The target is a UspA domain-containing protein from Cyanophyceae, a member of the universal stress protein family. Its binding site combines a strand near the C-terminus, the loop leading into it, nearby helix surfaces and the N-terminus.

Target sequence: MFDTVLFPIDRSRQALDTAAVALRLVQQHGSRLVLLSVVEAEDDPAAVAQLLEEARGSFEQAGVSCQVIEREGKPAFVIGDVADEINADVIVMGTRGIALESDQQSTAARVIQLAPCPVLVVP

Starting minibinder, 64 residues long: REDEGYWYLFFYGDKSGFIFLLNMDDIVVVDVKSEEQKKKAEKVFKEKAKKYGLEEFTLEVVIN

Predicted starting complex, target first:
Amino acid sequence: MFDTVLFPIDRSRQALDTAAVALRLVQQHGSRLVLLSVVEAEDDPAAVAQLLEEARGSFEQAGVSCQVIEREGKPAFVIGDVADEINADVIVMGTRGIALESDQQSTAARVIQLAPCPVLVVP
Amino acid sequence: REDEGYWYLFFYGDKSGFIFLLNMDDIVVVDVKSEEQKKKAEKVFKEKAKKYGLEEFTLEVVIN
Repeated sequence: MFDTVLFPIDRSRQALDTAAVALRLVQQHGSRLVLLSVVEAEDDPAAVAQLLEEARGSFEQAGVSCQVIEREGKPAFVIGDVADEINADVIVMGTRGIALESDQQSTAARVIQLAPCPVLVVP
Repeated sequence: REDEGYWYLFFYGDKSGFIFLLNMDDIVVVDVKSEEQKKKAEKVFKEKAKKYGLEEFTLEVVIN
């Protein structure tokens, strides 16, 4: 189960904790892992790219090959679109984004409403 | 191993209000308040599990 796992990453410190959960899930189920960076207009693209590469490196060092996708747009729509494109079986997300704004909760809630598959939220 | 390994599992279109928690043993736990709500939770999870291929997950319903 969970043959294809989509992990949208962000700049938050929680991203490392969320990545650890994604890793354990992928190892348990033998999943294909797809990493997604969503680049918004206000983001620093270099910081987003660095986080994606750090996550890829950590997964590959743990023996998990992964595909990486980088897309510009609104997070919830991009995540839903990519999940559909890759036929994701589950999306793994944290409860917080990069900022301490209330719309971090809105992003996860919007993904749940838009995604074509279950969403696993790491508290 | 305290309270680690429980994550929220959400399904598109689920309006039931039940909170499904997944652990690394492929056990989904839900807390409910009555036997009537237990039957509803079982029905909801069975339907979603069939739709998304999660039939091998074990549902554990706790009545509080």

All structures and outcomes described here come from computation, and none has been checked in the laboratory.

The binder's first strand pairs with the target's strand through backbone hydrogen bonds, from binder Y8 to target V121 and from binder F10 to target V119. Binder M24 and D26 meet the target helix carrying R24, Q28 and H29, while the binder loop containing L54, E56 and F57 covers target M1 and F2. Each variant is built on the best design so far, called the baseline, and compared with it.

## Variant 1: Y6->W

Predicted binding is essentially unchanged by Y6->W. This binder loop position only grazes target P123, whether it holds tyrosine or tryptophan, so the larger ring seems to find no useful extra surface. The starting design remains the baseline.

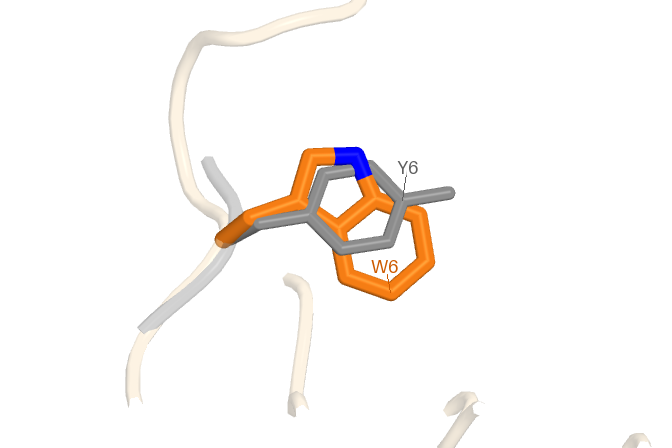
Y6->W, with the old side chain in gray and the new one in orange; target residues, blue in these close-ups, are too distant to appear here. These views use one predicted model apiece and draw its polar contacts as dashes; a bond that most other predictions lack is treated as absent in the text.

## Variant 2: L54->V

With L54->V, predicted binding is much weaker. Leucine in this binder loop rests against target M1 and F2. Valine is also hydrophobic, but it is shorter and branches closer to the backbone, so it may fail to reach them. The variant cannot be placed reliably on the target, which leaves that explanation tentative. L54 stays.

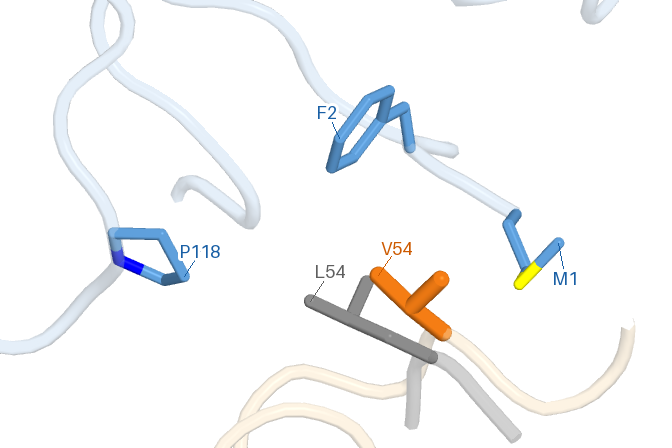
L54->V laid onto the earlier design's pose, beside target M1, F2 and P118.

## Variant 3: W7->V

W7->V makes predicted binding stronger. In the binder's first strand, both residues contact target V21, L120 and V122, so the contacts alone do not explain the gain. Valine generally favors strand conformations, and it may fit this aliphatic patch more comfortably than a bulky indole. V7 joins the baseline.

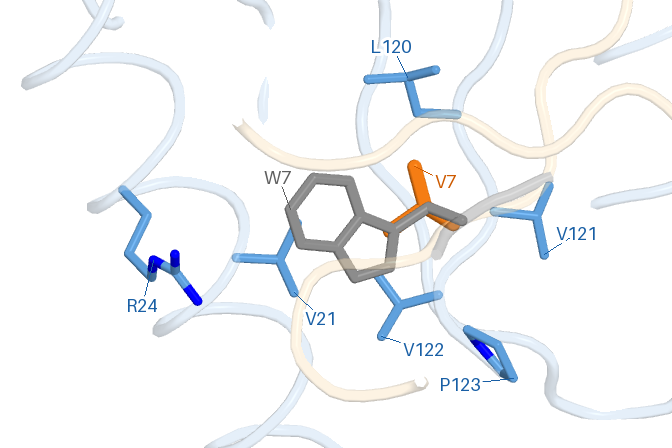
W7->V among target residues including V21, L120 and V122.

## Variant 4: L9->M

The edit L9->M leaves predicted binding far weaker. Two positions along the same binder strand, methionine lies against target L120 just as leucine does. No change of partner accounts for the loss, but a flexible, unbranched chain may fill the space less snugly and cost more to hold in place. The baseline keeps L9.

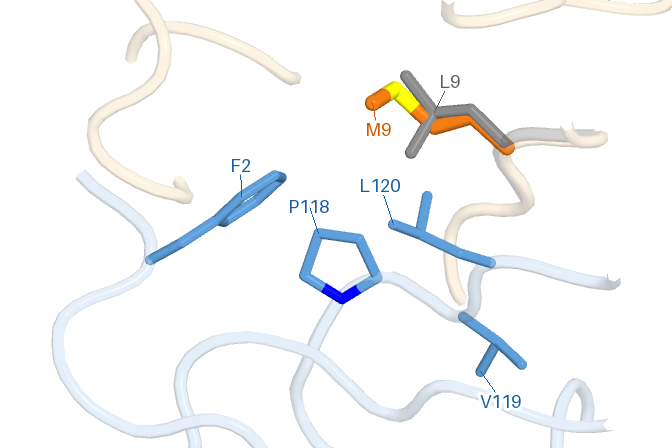
L9->M near target F2, P118, V119 and L120.

## Variant 5: Y12->E

After Y12->E, predicted binding is about the same. Tyrosine, in the loop after the binder's first strand, leans on target Q113, whereas glutamate only brushes target I112, Q113 and A115. This suggests that the ring's packing contributes little. The edit is not retained.

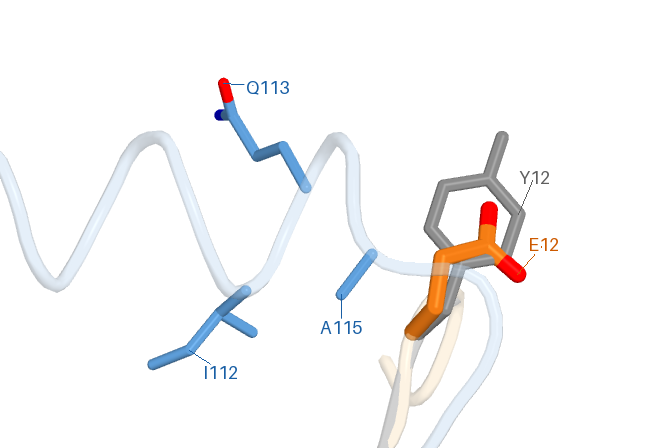
Y12->E alongside target I112, Q113 and A115.

## Variant 6: D26->N

D26->N gives weaker predicted binding. From the binder's third strand, aspartate forms hydrogen bonds with target Q28 and H29, while asparagine keeps only the bond to Q28. The amide is similar in size but uncharged, and it replaces an acceptor oxygen with a donor group, which probably suits the histidine less well. D26 is kept.

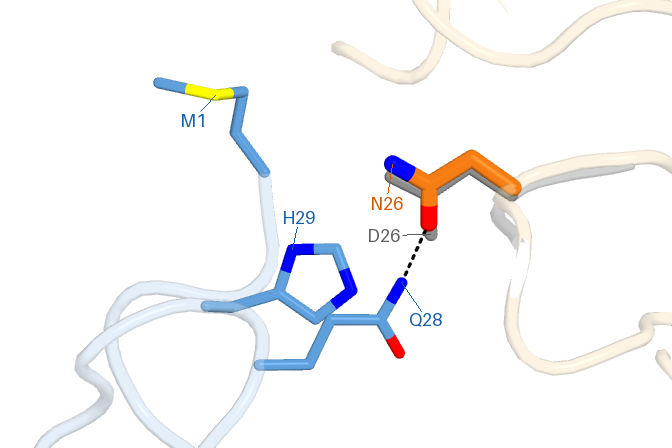
D26->N with target M1, Q28 and H29.

## Variant 7: L54->F

Predicted binding is weaker with L54->F. In the current baseline, this loop leucine contacts target F2. Phenylalanine keeps that partner and adds target P118, but binder E56 and F57 lose their packing against target M1. The ring may displace the surrounding loop, so that a local gain costs more nearby. Leucine remains.

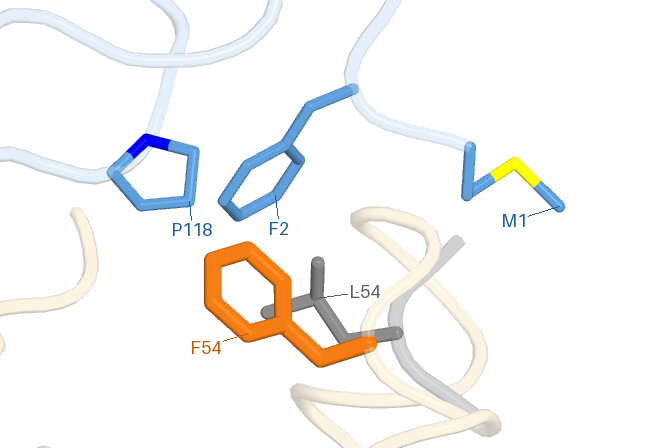
L54->F next to target M1, F2 and P118.

## Variant 8: Y12->P

Y12->P produces much stronger predicted binding. This binder loop residue trades its contact with target Q113 for packing against target C117 and P118. Proline's compact, nonpolar ring plausibly suits that surface, and its restricted backbone may steady the end of the strand. Since glutamate changed little, simply removing tyrosine is unlikely to be the cause. The baseline now carries V7 and P12.

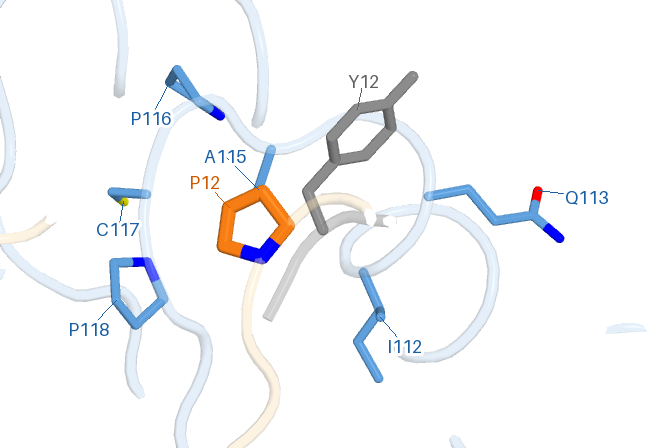
Y12->P beside target residues including Q113, C117 and P118.

## Variant 9: L9->E

Far weaker predicted binding follows from L9->E. The strand leucine sits against target L120, but the glutamate variant yields no dependable bound structure. A likely reason is the cost of burying a charge against a hydrophobic side chain. The edit is dropped.

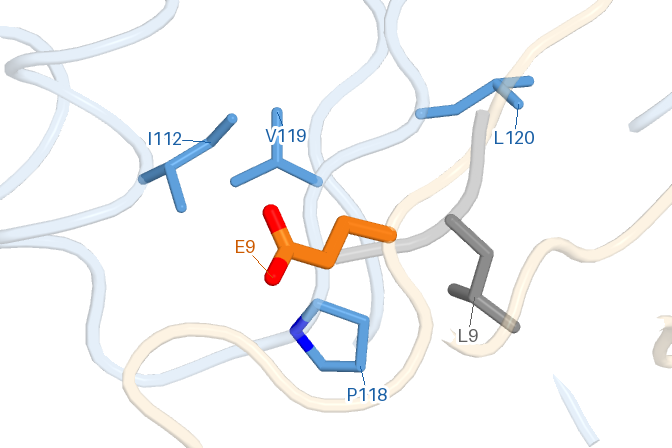
L9->E with target I112, P118, V119 and L120.

## Variant 10: E56->G

E56->G has little effect on predicted binding. Glutamate in this binder loop lies against target M1, and glycine hardly reaches it. That side-chain contact appears dispensable, and the baseline stays as it is.

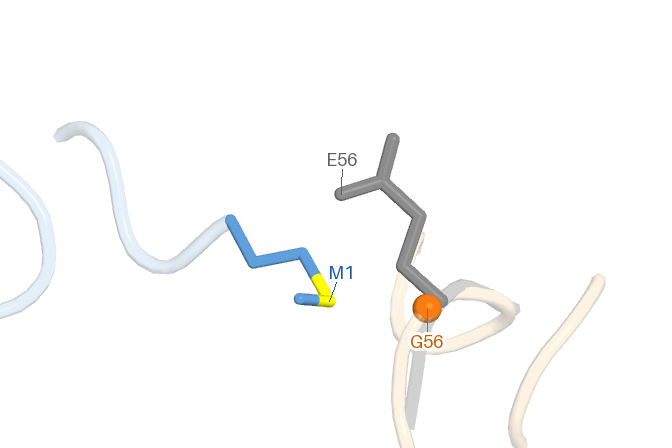
E56->G beside target M1.

## Variant 11: M24->H

Predicted binding holds roughly steady with M24->H. In this binder loop, both residues pack against target R24 and form a hydrogen bond from their backbone to target Q28. That bond needs no particular side chain, and histidine appears to supply comparable packing. The baseline retains M24.

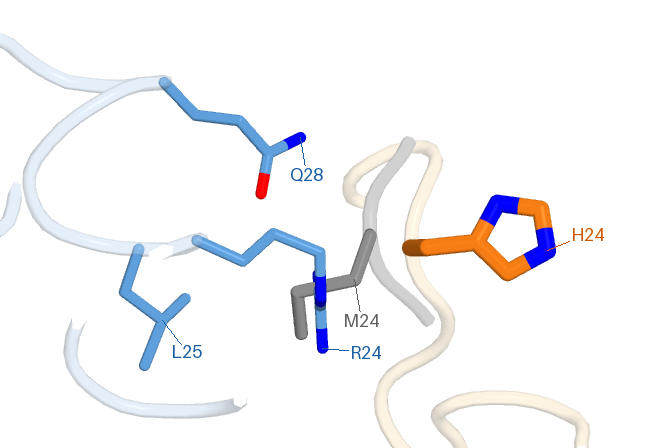
M24->H near target R24, L25 and Q28.

## Variant 12: Y8->L/L9->S

Together, Y8->L/L9->S make predicted binding much weaker. In the baseline, binder Y8 pairs with the backbone of target V121 and touches target P123, while binder L9 contacts target L120. In the variant, L8 takes over L120, and S9 contacts target I112 and pairs with target V119. Binder Y6 also replaces V7 against target V21, L120 and V122.

The strand thus appears to slip by one residue. Losing the hydrophobic side chain at position 9 could encourage this, although neither edit is tested alone. Both are discarded.

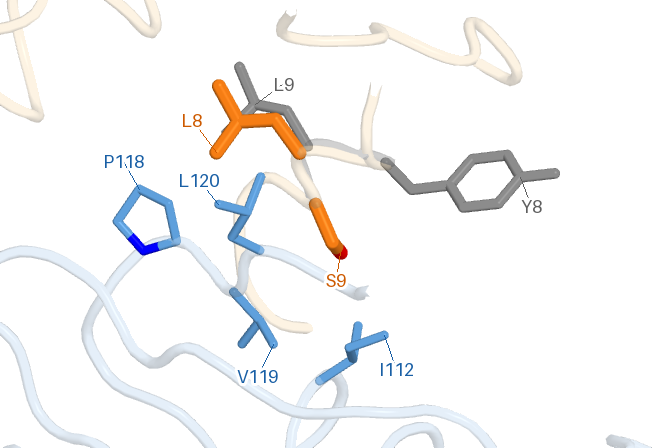
Y8->L/L9->S, with the old binder laid onto the new pose, near target I112, P118, V119 and L120.

## Variant 13: P12->L/F57->L

The pair P12->L/F57->L results in weaker predicted binding. Binder position 12 leaves target C117 and P118 and returns to Q113. In the other edited loop, L57 keeps target M1 but loses phenylalanine's contacts with target F2 and H29, while binder D26 and L54 gain packing against M1. Given proline's earlier benefit, its removal is a plausible cause, but this variant cannot separate the edits. The baseline is unchanged.

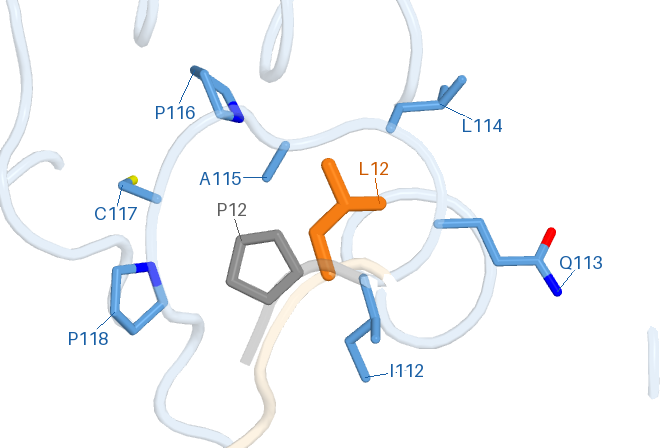
P12->L with target residues including Q113, C117 and P118.

## Variant 14: D3->Y/F57->L

With D3->Y/F57->L, predicted binding is stronger. Binder position 3, in a loop, has no persistent target contact before or after. L57 again keeps only target M1, binder D26 and L54 again gain M1, and binder M24 now reaches target V21.

The smaller leucine may let its neighbors settle against the target, but an indirect effect of Y3 is also possible, so the credit belongs to the pair. Both edits enter the baseline.

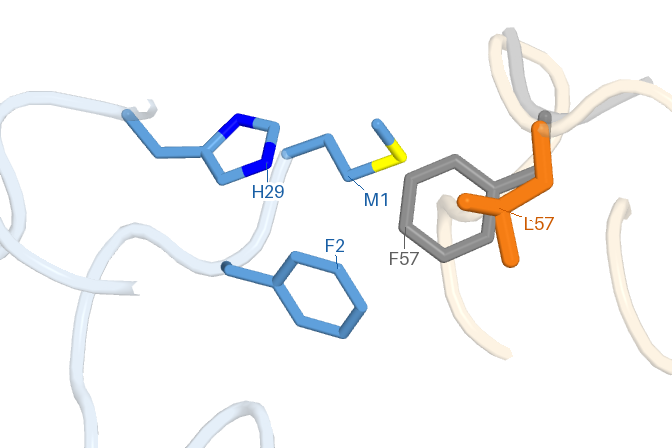
F57->L beside target M1, F2 and H29.

## Variant 15: M24->E/E56->M

Predicted binding becomes weaker under M24->E/E56->M. Binder E24 loses methionine's packing against target V21 and R24, along with the backbone hydrogen bond to target Q28, which it now only skims. Binder M56 contacts target M1, as glutamate does.

Elsewhere, binder L22 leaves target F2 and L120. Binder Y6 gains target P123, and the backbones of binder G13 and D14 form hydrogen bonds with target I112 and Q113, respectively. The binder seems to shift, with the new contacts failing to repay the lost packing. The local changes point toward E24, though they do not isolate it. Neither edit is kept.

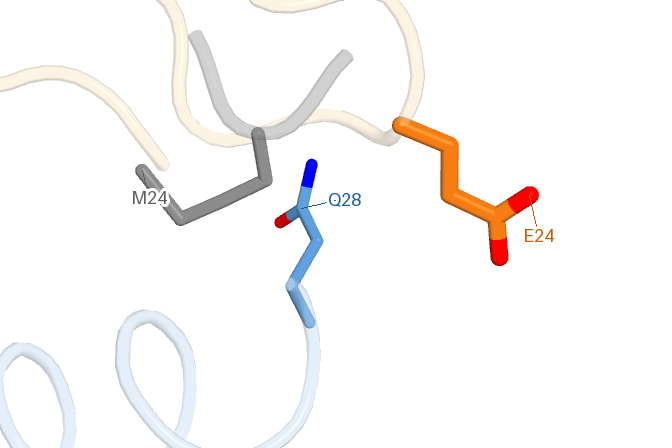
M24->E near target Q28, with the old binder laid onto the new pose.

## Variant 16: E56->G

On the current baseline, E56->G again leaves predicted binding about level. Glycine gives up most of the contact with target M1, while binder L57 gains target F2, perhaps through a small adjustment of the loop. E56 remains.

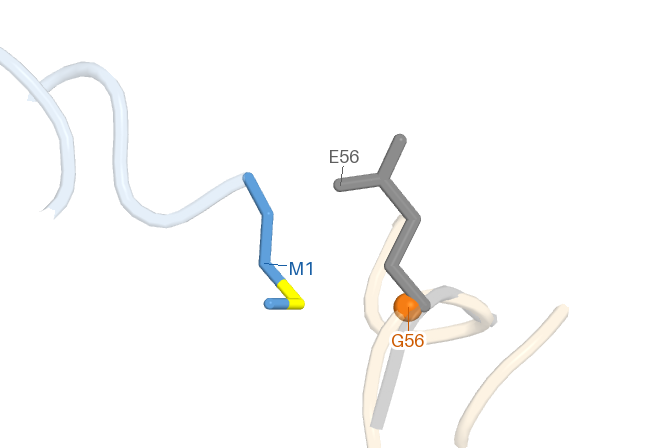
E56->G and neighboring target M1.

## The resulting design

The best design is variant 14, which carries D3->Y/W7->V/Y12->P/F57->L relative to the start. Its predicted binding is much stronger than that of the starting design, and its interface is modelled with confidence.

Final sequence: REYEGYVYLFFPGDKSGFIFLLNMDDIVVVDVKSEEQKKKAEKVFKEKAKKYGLEELTLEVVIN

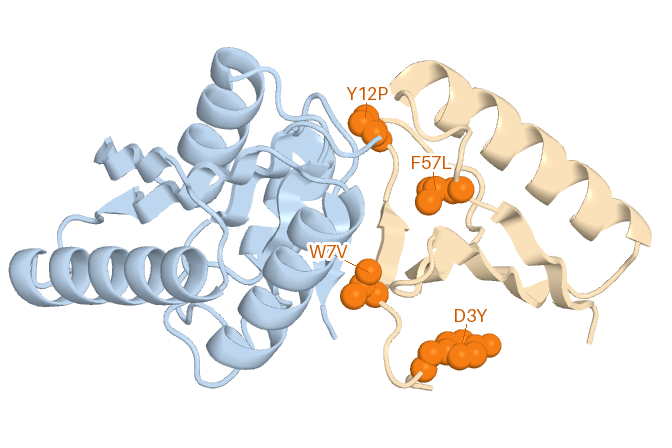
The final complex, with the target in pale blue, the binder in pale orange and side chains that differ from the start as orange spheres.

The predictions favor a binder strand held in register, with Y8 and F10 pairing through their backbones with target V121 and V119. Along it, they prefer compact valine at position 7 against target V21, L120 and V122, and leucine at position 9 against L120. Just beyond the strand, proline at position 12 suits target C117 and P118.

Around this core, the favored design has binder L22 against target F2 and L120, methionine at position 24 against the target helix (histidine is tolerated), and aspartate at position 26 for target Q28 and H29. Near the target's N-terminus, leucine is preferred at binder position 54, and L57 is favored in combination with Y3. Binder positions 6 and 56 appear more permissive.

The predictions argue against methionine or glutamate at binder position 9, valine or phenylalanine at 54, and asparagine at 26. They also disfavor combinations that slide the strand or pull binder positions 22 and 24 off the target, even when new contacts form elsewhere.